Researcher: The target is a bacterial thioesterase superfamily protein: MTLPVAADFPVLWPIATRWADNDHYGHVNNVVYYSFFDTAVNAWLIQATGVDIRSLSAIGVVAETSCTYHAELSFPEQIQVGIACERLGSRSITYRLAIFRNSRDGLTAAATGRFVHVYVDGSTRKPVAVPEPIRRAVAENLD

The starting design is a 68-residue minibinder: SNDETITVKIPVEYYPSSDLPPKFEEEAKAKLAADGGLSESIKRQKLEIYAQILKKADALLEAAKARQ

A model of the two together, with the target as the first chain:
Amino acid sequence: MTLPVAADFPVLWPIATRWADNDHYGHVNNVVYYSFFDTAVNAWLIQATGVDIRSLSAIGVVAETSCTYHAELSFPEQIQVGIACERLGSRSITYRLAIFRNSRDGLTAAATGRFVHVYVDGSTRKPVAVPEPIRRAVAENLD
Amino acid sequence: SNDETITVKIPVEYYPSSDLPPKFEEEAKAKLAADGGLSESIKRQKLEIYAQILKKADALLEAAKARQ
């Protein structure tokens, strides 16, 4: 199995680990890796669209997430989340993700994963089309 | 070489109804408890991720509702 490299990802989003992220064994709890993905994708979307996506009438909710764990992380490491688009659908976006850590030989993948966002109307909660600013940002920047 | 993969899927119909979160969470726990192929550690991790996803979605949807 070949791990991805940082160059495989159009976007690298920096995140600092936090003291609270470590479990009592001194490693970032596996559950926290989800929050790294979630933070990076949403922060990138806000930056790339120029809008507070939380204010849109259509809300992206997580329909699926997966994470494959390749190496342990520990506070105070700083990481970079790689973001690429696997699929841009009419009502959904699938992101291909990775977490890169600094090692002696450069950035290496500590985790790989994916997010599936489905867009729903914030009022009715029924699936709707991906908002145009988001569709454009993903199509133009994560190709 | 035994890298572990954790996958959490949330049925799309969960998001149309605010009454689903408590019932759906209990159904998910019951399904995971019946799955003899998963370790206890994996089940716990899935449920924790699940809870975080639901909490974030509820906050976003409540904020959208409040703007109306």

Where do they meet?

Modeller: Binder strand 1 pairs with the target strand running from A63 to Y69, and binder Y15 rests on target V61 and V62. Binder helix 3 crosses target V31, Y34, D38 and I59, ending near target S55 and S123. All structures and binding effects here come from prediction rather than laboratory measurement. Each variant is compared with the current lead, initially the starting design.

Researcher: Binder K9, on strand 1, lies against target E64, and loop residue S18 grazes target R125. How does affinity compare with K9Y+S18D?

Modeller: Predicted affinity is lower. Y9 still meets target E64, while D18 finds no steady partner. Removing a positive charge beside a glutamate may cost something, but either mutation could be responsible.

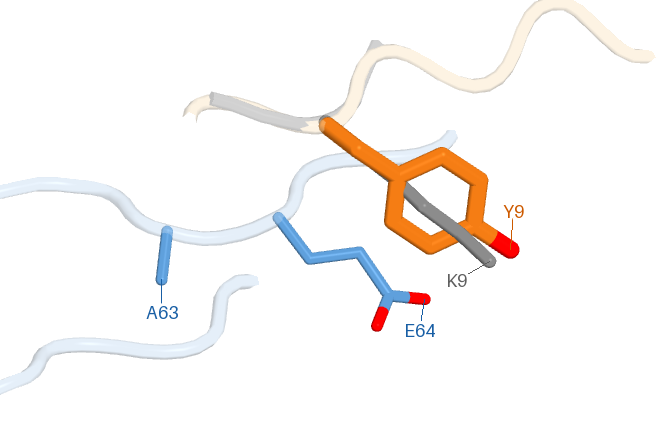
K9Y near target A63 and E64, with the old side chain gray, the new one orange and target residues blue. Dashes in these pictures mark polar contacts in a single prediction; the text counts only contacts that most of the models share.

Researcher: Binder V8 pairs its backbone with target T65, and I53 in helix 3 packs against target Y34 and V62. Would V8N+I53F help or hurt?

Modeller: It is predicted to hurt badly, leaving no reliable binding arrangement. Asparagine is a poorer strand former than valine, and phenylalanine may be too bulky for that spot. Their effects can't be separated.

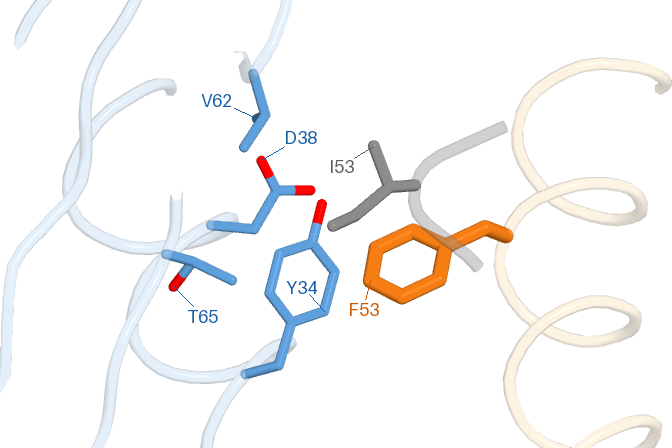
I53F, overlaid on the current lead's pose, with target Y34, D38, V62 and T65.

Researcher: Binder A57, in helix 3, only brushes target V61. Would I regret ordering A57L?

Modeller: Probably, as modelled binding gets worse. L57 does pack against target V61, but binder I49 loses target V31 and binder A64 loses target I59. The larger side chain may prop the helix away from its other partners.

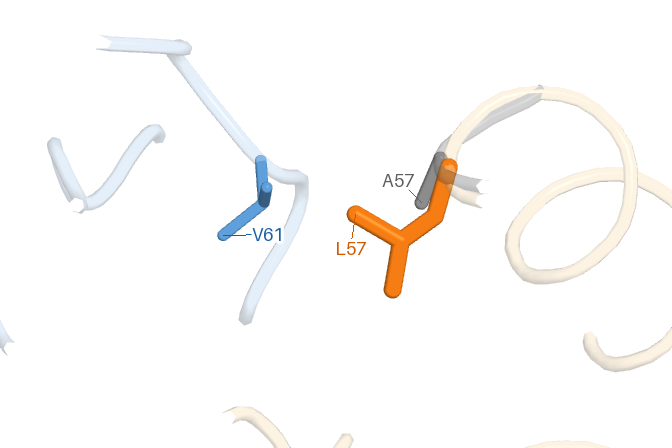
A57L beside target V61.

Researcher: Binder I53 sits on target Y34 and V62. R67, late in helix 3, hydrogen-bonds to the backbone of target R54, S55 and L56. With I53S+R67F, does binding go down?

Modeller: Yes, predicted binding drops sharply, and the binder has no dependable placement. Serine gives up hydrophobic bulk and phenylalanine's ring cannot donate those hydrogen bonds. Either loss might explain it.

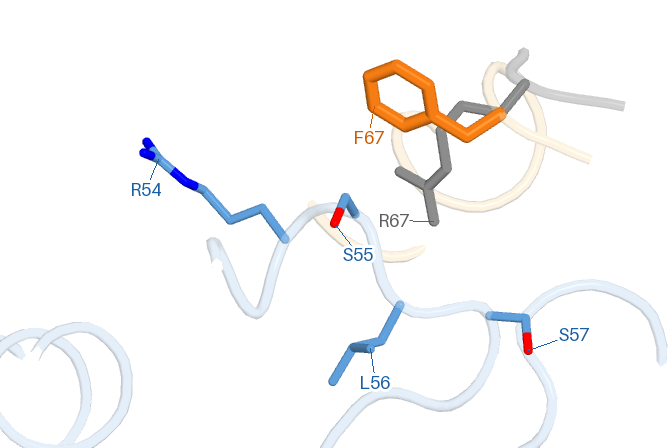
R67F with target R54, S55, L56 and S57.

Researcher: Binder D3, in the opening loop, touches target Y69 and hydrogen-bonds to target H70. Is D3L tighter or looser?

Modeller: Neither: computed affinity about matches the current lead. L3 only skims target T68, Y69 and H70, so the aspartate's hydrogen bond seems dispensable.

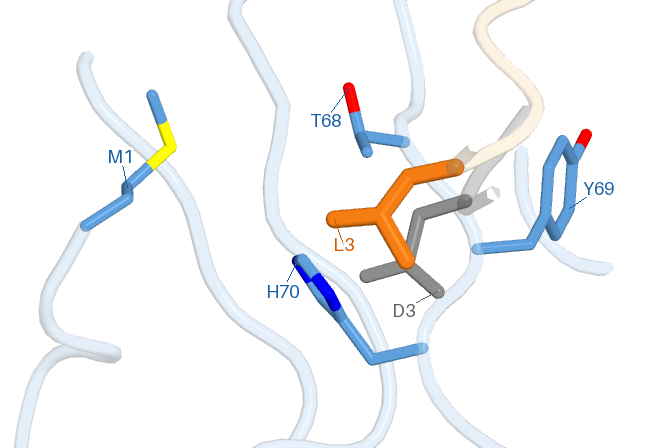
D3L with target M1, T68, Y69 and H70.

Researcher: D3E+E48R changes that same partner of target Y69 and H70, plus a helix 3 residue resting on target V31. Does binding rise?

Modeller: No, it stays roughly flat in the prediction. E3 lies against target H70, R48 keeps target V31, and binder Q52 gains a hydrogen bond to target S35. Glutamate and arginine both have aliphatic stems, which may be all the valine needs.

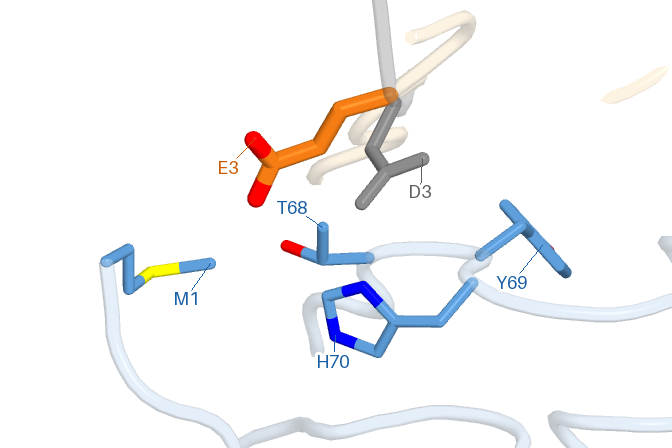
D3E with target M1, T68, Y69 and H70.

Researcher: Binder Q68, the terminal residue, packs against target S123 and hydrogen-bonds to it. How does Q68N compare?

Modeller: Expected affinity is comparable. The shorter asparagine hardly reaches target S123, suggesting that this contact contributes little.

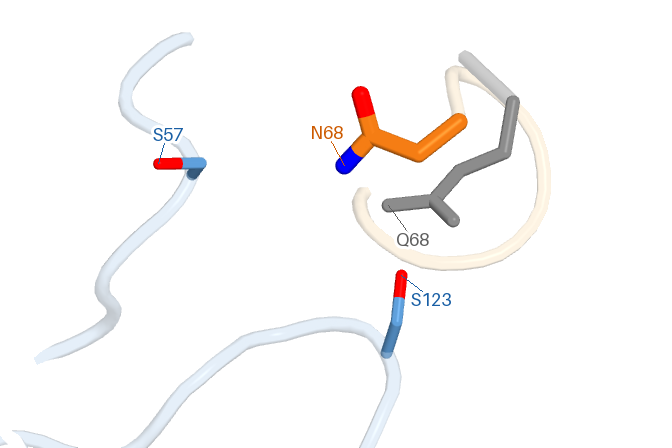
Q68N with target S57 and S123.

Researcher: Next to binder D3 and its bond to target H70, loop residue E4 pairs its backbone with target Y69. Would D3K+E4A help or hurt?

Modeller: Neither, really, by the prediction. K3 rests on target T68 and H70, and A4 keeps the backbone bond, which needs no particular side chain. Even reversing the charge at position 3 appears tolerated.

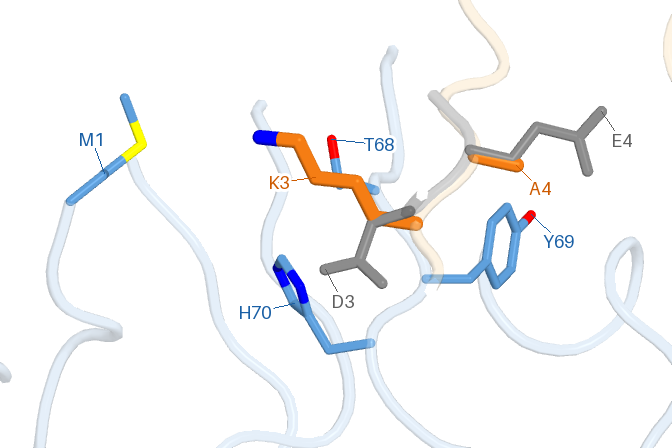
D3K+E4A with target M1, T68, Y69 and H70.

Researcher: Binder T5, on strand 1, touches and hydrogen-bonds to target T68. Y15, in helix 1, covers target V61 and V62 and hydrogen-bonds to the latter's backbone. Would I regret T5S+Y15R?

Modeller: Very likely. Predicted binding is far worse, with no trustworthy docked structure. Arginine is probably a poor substitute for an aromatic ring over two valines, though serine's weaker strand preference could contribute too.

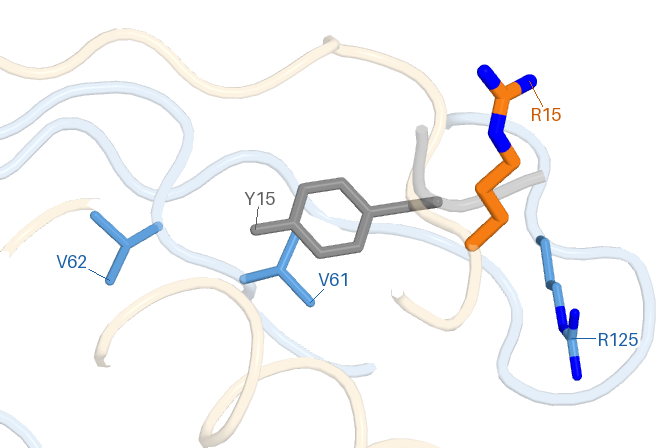
Y15R with target V61, V62 and R125.

Researcher: Back to binder K9, against target E64. Does binding go down with K9N alone?

Modeller: Yes, it drops in the model, although N9 still touches target E64. Here position 9 is isolated. Lysine's length or charge may suit the glutamate better, but the contacts don't settle why.

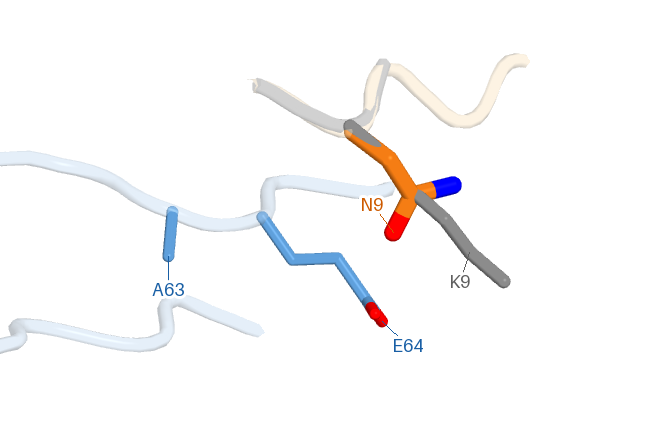
K9N with target A63 and E64.

Researcher: Binder P16, in helix 1, makes glancing contact with target R125. Is P16A tighter or looser?

Modeller: Tighter, as predicted, so it becomes the current lead. A16 touches target R125 just as lightly, so its own contacts don't explain the gain. Replacing proline may let the neighbouring backbone settle more comfortably.

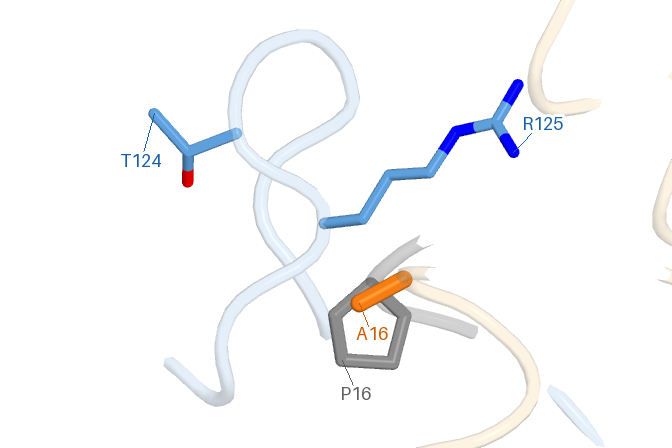
P16A with target T124 and R125.

Researcher: In helix 3, binder Q45 hydrogen-bonds to target N30 and touches target V31, while I49 packs against target V31 and Y34. Does binding rise after Q45F+I49E?

Modeller: No, computed binding falls steeply, and no convincing complex emerges. Putting a carboxylate against a hydrophobic patch is a plausible cause, but the side-chain bond to target N30 is also given up.

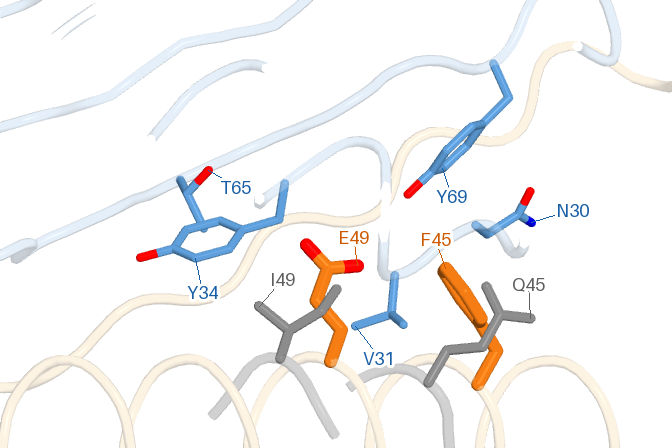
Q45F+I49E with target N30, V31, Y34, T65 and Y69.

Researcher: Binder E4 has its backbone bond to target Y69, and L60 in helix 3 leans on target I59. How does E4I+L60E compare?

Modeller: Predicted affinity is roughly unchanged. I4 keeps the backbone bond, and E60 still meets target I59, perhaps through its stem. Binder K56 picks up a salt bridge to target D38, present at the start but absent in the current lead, while binder R67 loses its bond to the target S55 backbone.

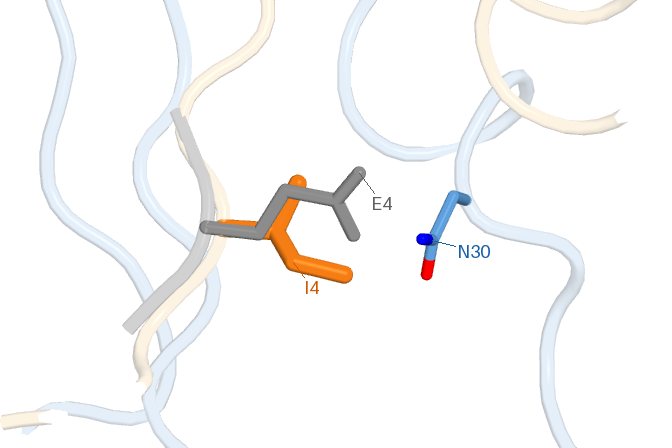
E4I with target N30.

Researcher: Binder Y15 covers target V61 and V62, bonds to the V62 backbone, and now also links its own backbone to target R125. Binder A57 brushes target V61. Would Y15R+A57F help or hurt?

Modeller: The prediction is that it hurts. R15 shifts to target A63 and V118, and F57 packs on target V61. Binder I10, Y14 and K56 gain contacts with target A63, R125 and D38, respectively, but binder V12 loses target V118, L61 loses target I59, and E62 loses its salt bridge to target R125. Both mutations are suspects, since earlier variants with arginine at 15 or extra bulk at 57 also fared worse.

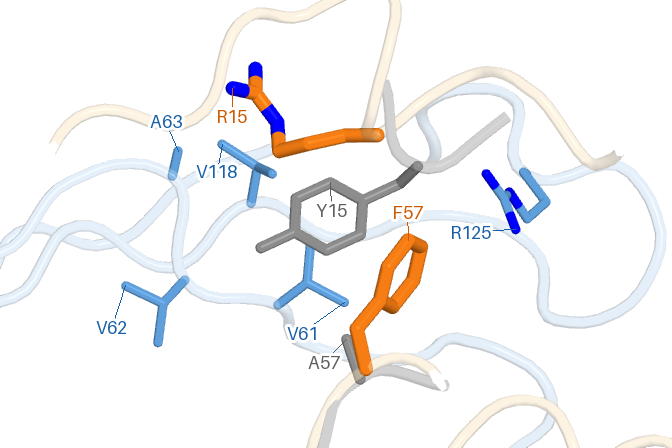
Y15R+A57F with target V61, V62, A63, V118 and R125.

Researcher: On strand 1, binder T7 touches target S66 and K9 touches target E64. Would I regret T7D+K9H?

Modeller: Not really; modelled binding is about the same. D7 stays on target S66, H9 hydrogen-bonds to the target A63 backbone, and binder R67 loses its bond to target S55. Histidine's new bond may offset the missing lysine, so position 9 seems not to demand a full positive charge, although T7D clouds the comparison.

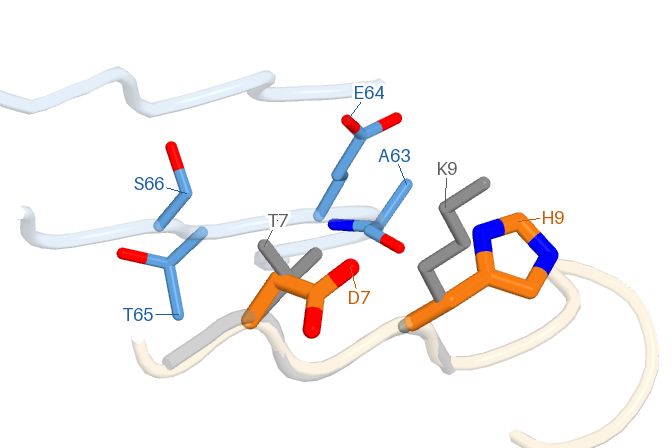
T7D+K9H with target A63, E64, T65 and S66.

Researcher: In helix 3, binder I49 packs against target V31 and Y34, and Q52 against target Y34. Does binding go down with I49L+Q52M?

Modeller: No, it is predicted to go up, and this becomes the current lead, retaining P16A. L49 keeps both partners, and M52 reaches target V31 as well as Y34. Binder K56 regains target D38, while R67 loses its bond to target S55. Fuller nonpolar coverage of the patch is the likely reason, though neither mutation can take sole credit.

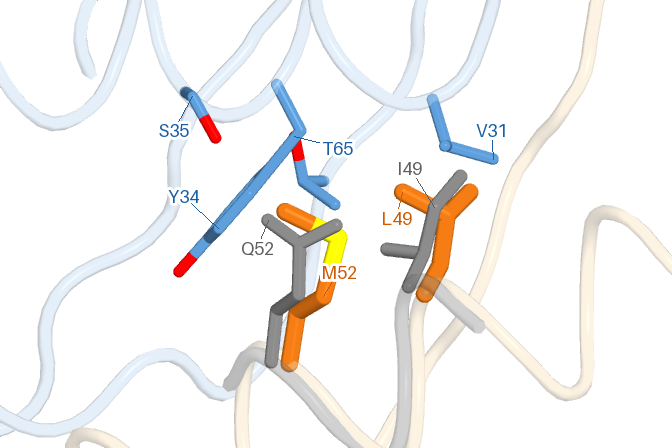
I49L+Q52M with target V31, Y34, S35 and T65.

Researcher: Binder E4 still pairs through its backbone with target Y69. Is E4V tighter or looser?

Modeller: Neither; expected affinity is level with the current lead. V4 keeps that bond, as alanine and isoleucine did, so the backbone seems to do the work.

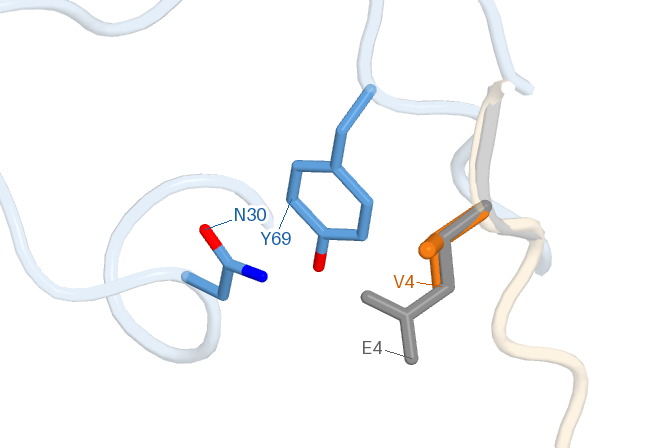
E4V with target N30 and Y69.

Researcher: Which design is best overall?

Modeller: P16A+I49L+Q52M, which has a confidently modelled interface and far better predicted binding than the start: SNDETITVKIPVEYYASSDLPPKFEEEAKAKLAADGGLSESIKRQKLELYAMILKKADALLEAAKARQ

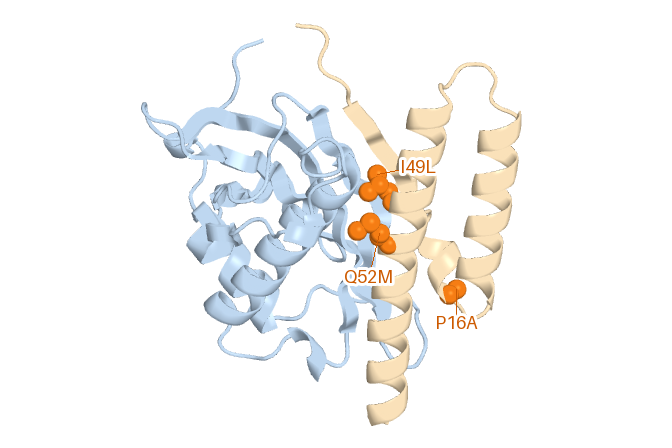
The whole final complex, with the target pale blue, the binder pale orange and side chains that differ from the start as orange spheres.

Researcher: So what does this target want from a binder?

Modeller: The predictions favor a paired strand alongside a close-fitting helix. Binder residues 4, 6, 8 and 10 supply backbone bonds to target Y69, C67, T65 and A63. On helix 3, they favor nonpolar L49, M52 and I53 over target V31, Y34 and V62, with a small residue at 57. Near helix 1, they favor alanine over proline at 16 and keeping Y15 on target V61 and V62. Lysine is a sound choice at 9, beside target E64.

Binder V8, Q45 and R67 are prudent to keep, although they, like Y15 and I53, changed only in paired mutations. Positions 3, 4, 48, 60 and 68 tolerated the replacements tried. The predictions argue against bulk at 57 and asparagine at 9, and more tentatively against charge at 15 or 49 and serine or phenylalanine at 53.